A nanobody against the delta subunit of Breznakia ATP synthase

The surface covered by the nanobody was a largely helical patch, with adjoining loops, on ATP synthase subunit delta from Breznakia. The effects on binding described here, like the structures behind them, were predicted by computation and were not observed in experiments.

The target sequence, possibly a single domain of the subunit, was: MASLAAVRYSQALFELGKEEKKLDVFKKDLENIDNVILENQELSQVLKHPQVEKEDRKAILVKIFKDVDPLIINFLKLLVDRNRFQSIHEIKKDYIHLYNEFNGIEIAYVYSAKSLDDEELSSIVKILEKRFDKKIEVKTRIDETLLAGIRIKVHGEVLDNTIENQMNRMKEQVVKKVL

The starting nanobody was: QVQLQESGGGLVQAGGSLTLSCAVSGLTFNINTIGWFRQAPGKEREFVAAILPIIDFKYYTDSVKGRFTISRDNAKNTVFLQMNSLKPEDTAVYYCAALLPGEDPDFINEEDYQYWGQGTQVTVSS

Residues were numbered sequentially along each chain, without an antibody numbering scheme. Initially, the binder's CDR2 loop lay against target Glu42, Lys63 and several hydrophobic side chains, while CDR3 ran past target Gln41, Gln45, His49 and Gln51. Each mutant was made from, and compared with, the best design so far, here called the working design.

Swapping in leucine in place of Tyr59, in CDR2, left a far weaker predicted binder. The tyrosine had donated a hydrogen bond to the backbone of target Gln51 and rested against target Val52. Leucine is shorter and has no hydroxyl to make that bond. The mutant could not be placed reliably on the target, so its contacts were unknown.

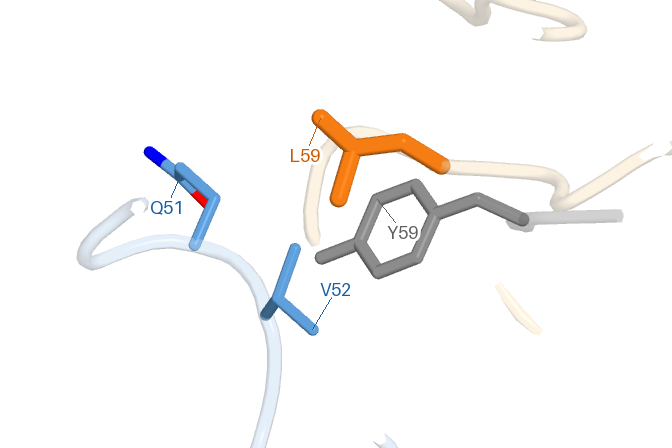
Leucine in place of Tyr59 beside target Gln51 and Val52, with the old side chain gray, the new one orange and target residues blue. Dashes in these pictures mark polar contacts in a single prediction; the text goes by what most predictions agree on, which may be fewer bonds.

Relative to the working design, isoleucine in place of Leu52, also in CDR2, made a much poorer binder in the model. The leucine had lain against target Glu42, and no dependable complex emerged without it. Since these side chains are isomers, shape was the likely cause: isoleucine branches closer to the backbone.

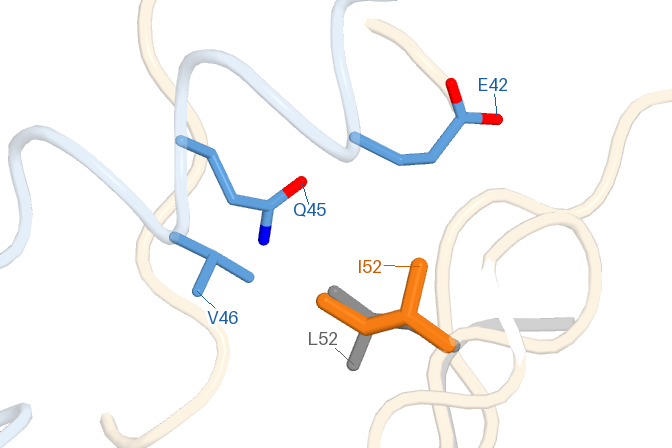
Isoleucine in place of Leu52, near target Glu42, Gln45 and Val46.

Aspartate in place of Gly102, in CDR3, appeared to hurt predicted binding. The glycine had made a backbone hydrogen bond to target Gln41, whereas the aspartate only grazed that residue. An added negative charge may have been unwelcome so near the acidic target Glu42.

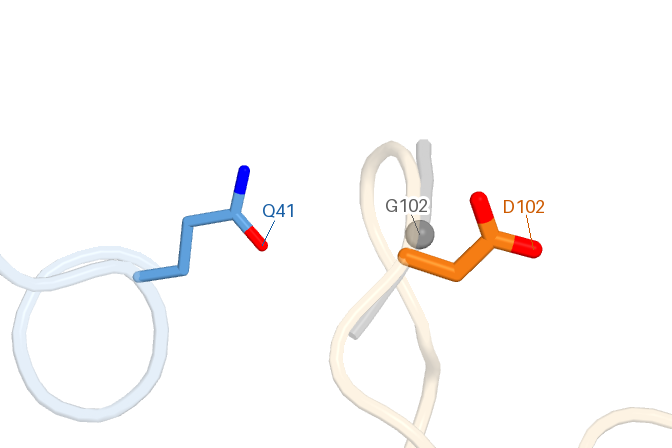
Aspartate in place of Gly102, with target Gln41.

Glutamate in place of Asp106, in CDR3, yielded a binder expected to grip far less firmly. The aspartate had both leaned on target His49 and hydrogen-bonded to it. The mutant had no trustworthy binding position, but because the charge was unchanged, the extra methylene had perhaps carried the carboxylate beyond its partner.

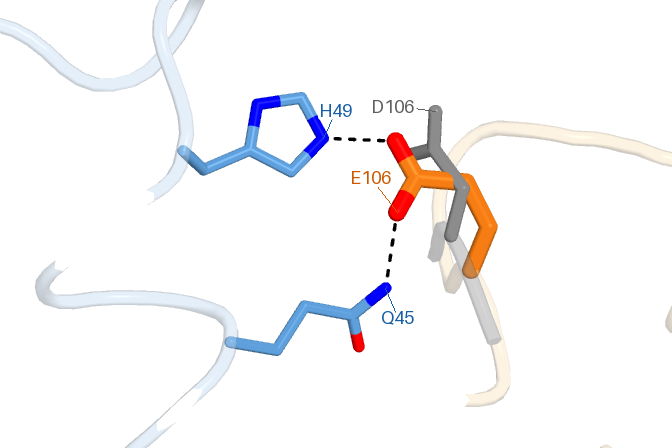
Glutamate in place of Asp106, near target Gln45 and His49.

Tryptophan in place of Tyr59 was a large loss for computed binding. Its arrangement on the target was uncertain. Tryptophan is aromatic but bulkier, and cannot put a donor where the tyrosine hydroxyl had met the backbone of target Gln51. Together with the leucine mutant, this suggested that hydrophobic bulk alone was insufficient here.

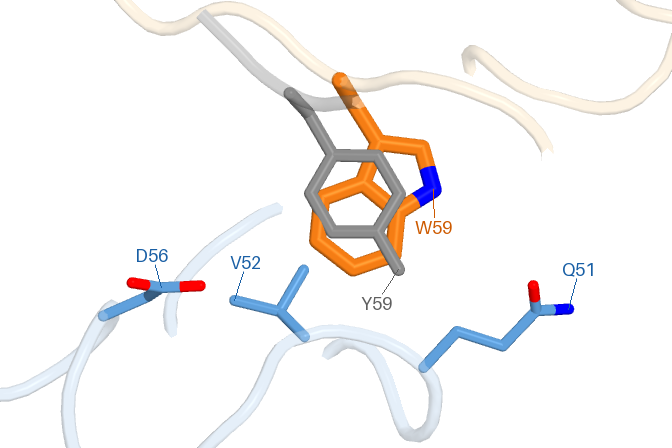
Tryptophan in place of Tyr59, among target Gln51, Val52 and Asp56.

Introducing proline in place of Leu52, glycine in place of Pro53 and phenylalanine in place of Pro101 brought a steep decline in predicted binding. Leu52 had rested on target Glu42, while Pro53 in CDR2 and Pro101 in CDR3 had only brushed target Glu42 and Gln41, respectively. Moving prolines could have reshaped both loops, but no credible complex was obtained and no single mutation could be blamed.

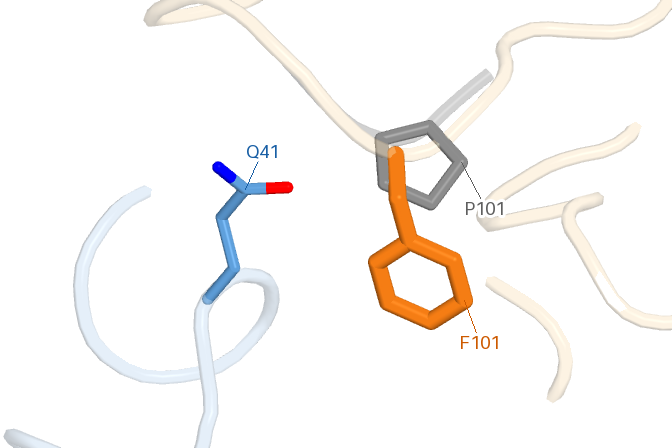
Phenylalanine in place of Pro101 near target Gln41, with the mutant laid onto the earlier design's pose.

Swapping in arginine in place of Pro53, glycine in place of Asp56 and histidine in place of Ile108 left a much weaker binder in the prediction. Pro53 had contributed little contact, but Asp56 in CDR2 had formed a salt bridge and a backbone hydrogen bond with target Lys63, and Ile108 in CDR3 had covered target His49 and Gln51. Glycine cannot form that bridge, which was one possible cause among several, as the mutant's placement remained unresolved.

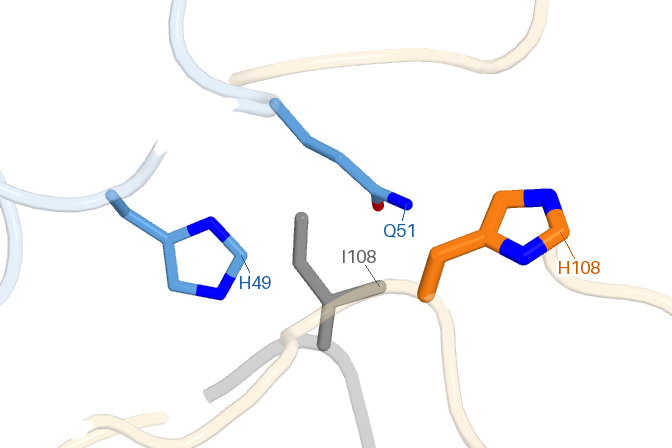
Histidine in place of Ile108, beside target His49 and Gln51.

Against the working design, valine in place of Leu52 made a far poorer predicted binder. Again, nothing could be said reliably about what replaced the contact with target Glu42. Valine shares isoleucine's early branch, strengthening the inference that leucine's shape suited this position.

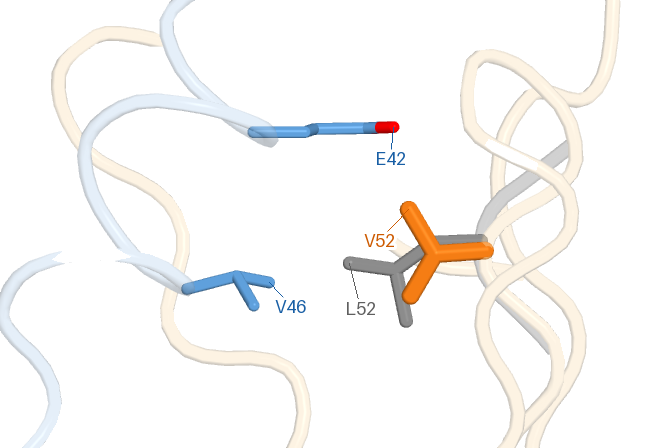
Valine in place of Leu52, near target Glu42 and Val46.

Lysine in place of Ile55, tyrosine in place of Pro101 and asparagine in place of Asp106 together seemed to hurt modelled binding severely. Ile55 in CDR2 had nestled among target Glu42, Leu43, Ile60 and Ile64, with backbone hydrogen bonds to Glu42 and Lys63. Burying lysine's charge in that mostly nonpolar pocket would probably be costly. However, the binder's partner for target His49 and the proline near target Gln41 had changed too, and no convincing complex was available to separate the effects.

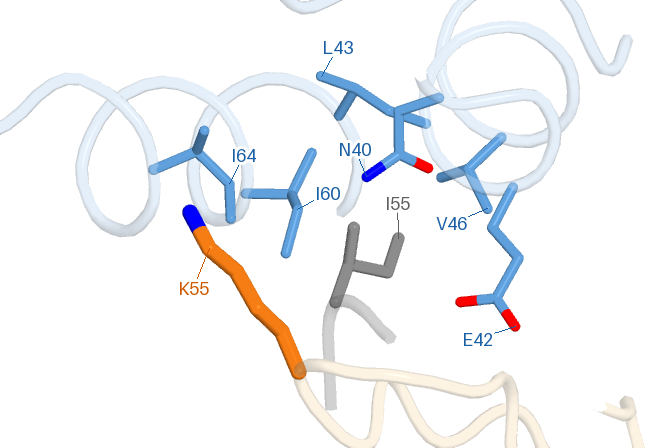
Lysine in place of Ile55 among target Asn40, Glu42, Leu43, Val46, Ile60 and Ile64, with the mutant laid onto the earlier design's pose.

Serine in place of Pro53 yielded a binder predicted to grip more firmly, and this became the working design. The proline had scarcely reached target Glu42, whereas the serine made a backbone hydrogen bond to it, plausibly using the amide hydrogen that proline lacks. Elsewhere, a like-charge approach between binder Asp62 and target Glu53 disappeared, as did the packing of binder Asp106 on target His49.

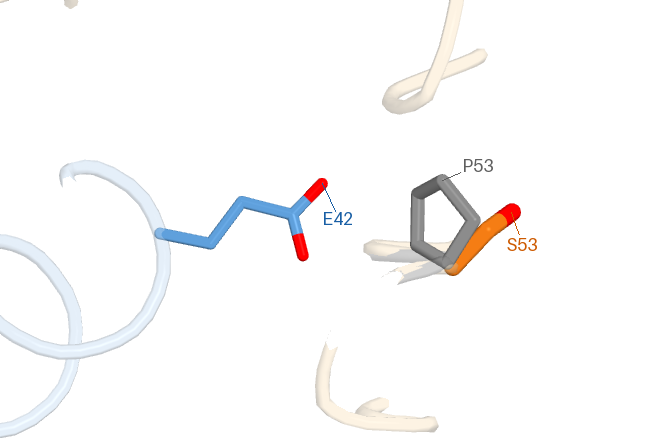
Serine in place of Pro53, with target Glu42.

Serine in place of Ile54, the next CDR2 residue, was a gain for predicted binding and was carried forward. The isoleucine had lain against target Glu42 and bonded to it through the backbone. Serine kept that bond and added hydrogen bonds to target Asn40 and Glu42, suggesting that a small hydroxyl suited this polar spot better than hydrocarbon. Binder Thr33 in CDR1 also gained a backbone hydrogen bond to Glu42, while binder Ile55 lost its own.

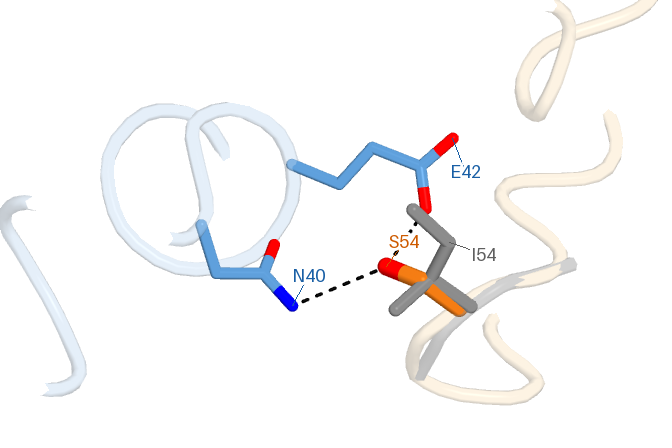
Serine in place of Ile54, beside target Asn40 and Glu42.

Introducing glycine in place of Asp104, in CDR3, produced no clear shift in computed binding, and the working design stood. The aspartate had only skimmed target Gln41 and the glycine made no lasting contact, so little seemed at stake. A backbone hydrogen bond from binder Asp56 to target Lys63, seen in the starting design, reappeared without evident benefit.

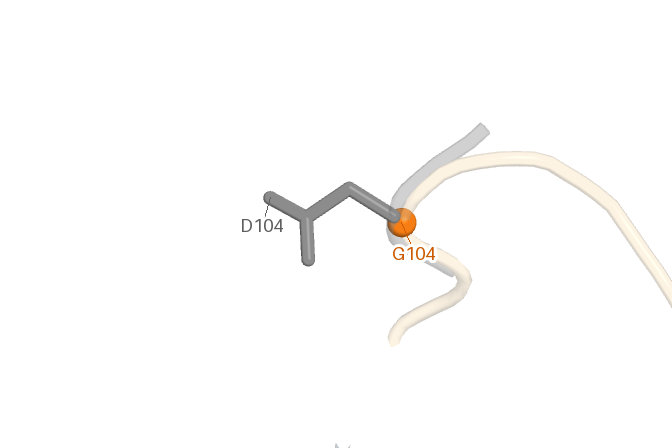
Glycine in place of Asp104, with no target residue close enough to be drawn.

Swapping in arginine in place of Lys58, arginine in place of Gly102 and proline in place of Glu103 left a stronger predicted binder, and all three were retained. Position 58 in CDR2 made no persistent target contact before or after. In CDR3, Arg102 kept the backbone hydrogen bond to target Gln41, while Pro103 lost the glutamate's faint contact with it. Binder Pro105 now rested on target Gln45, and the backbone bond from binder Asp56 to target Lys63 returned. A stiffer, less negative CDR3 may have helped, consistent with the earlier aspartate at position 102, but no mutation was isolated.

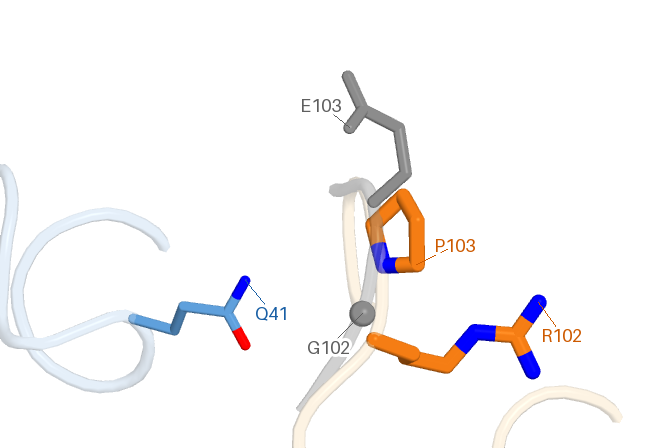
Arginine in place of Gly102 and proline in place of Glu103, with target Gln41.

Relative to this working design, phenylalanine in place of Asp106, methionine in place of Phe107 and valine in place of Ile108 made a much poorer modelled binder. Phe106 lay against target Gln45, Val46 and His49 but lacked the hydrogen bond to His49. Met107 touched target Glu42 and Val46, giving up the phenylalanine's backbone bond to Gln45 and its packing on Gln45, His49 and Val52. Val108 no longer held target His49 or Gln51. Binder Phe57, Tyr59 and Pro105 also lost packing, so the combined mutations appeared to have unsettled this whole side of the interface.

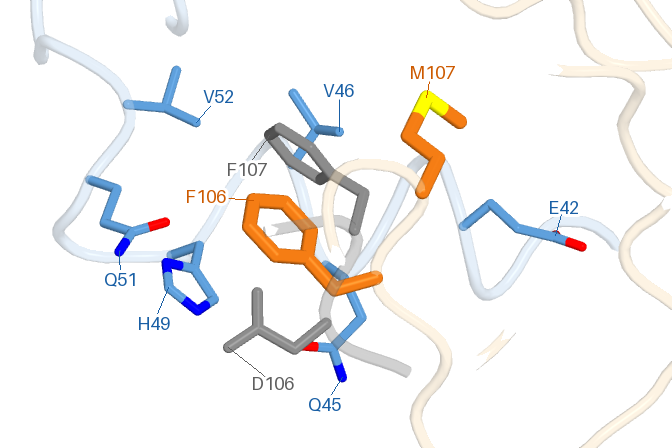
Methionine in place of Phe107 and phenylalanine in place of Asp106, among target Glu42, Gln45, Val46, His49, Gln51 and Val52.

Leucine in place of Ile108 seemed neutral for predicted binding and was not adopted. Both side chains covered target His49 and Gln51, suggesting that this position, unlike position 52, accepted either branching pattern.

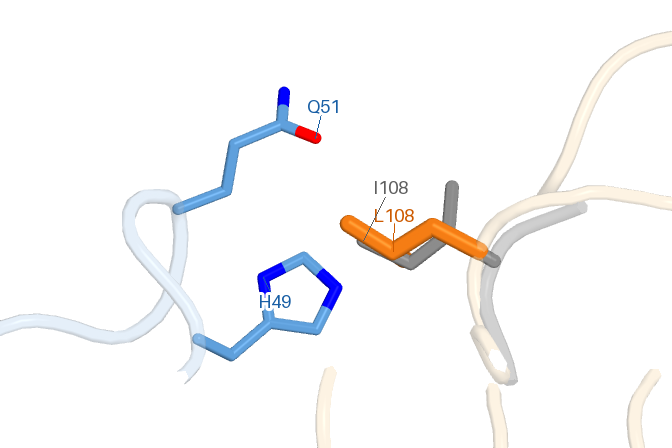
Leucine in place of Ile108, beside target His49 and Gln51.

The best design overall therefore carried Ser53, Ser54, Arg58, Arg102 and Pro103. It was predicted to bind far better than the starting nanobody, although confidence in its interface was only moderate.

Its sequence was: QVQLQESGGGLVQAGGSLTLSCAVSGLTFNINTIGWFRQAPGKEREFVAAILSSIDFRYYTDSVKGRFTISRDNAKNTVFLQMNSLKPEDTAVYYCAALLPRPDPDFINEEDYQYWGQGTQVTVSS

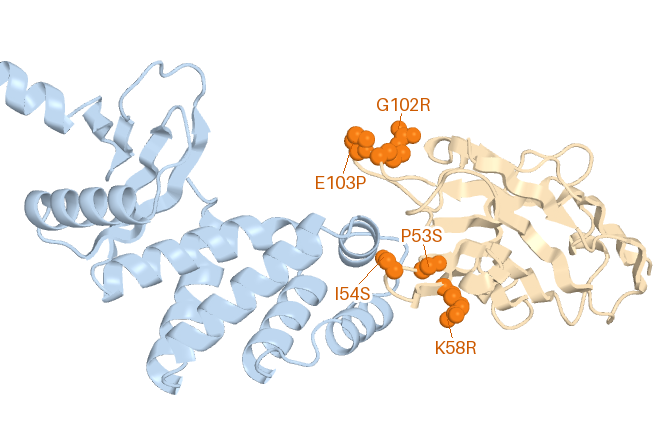
The final complex, with the target pale blue, the binder pale orange and side chains that differ from the start shown as orange spheres.

The predictions favored a binder that surrounded target Glu42 with hydrogen bonds, from Thr33 and from small polar residues at positions 53 and 54, the latter also reaching target Asn40. Beside these, binder Ile55 and Phe57 supplied nonpolar cover for target Leu43, Val46, Val52, Ile60 and Ile64, and binder Asp56 paired with target Lys63, although none of the three was varied alone. The predictions also favored leucine at position 52, tyrosine at 59 for the backbone of target Gln51, and the short acidic Asp106 for target His49, followed by aromatic Phe107 and either isoleucine or leucine at 108. They argued against early branching at position 52, leucine or tryptophan at 59, aspartate at 102, a longer acid at 106, and changing positions 106 to 108 together.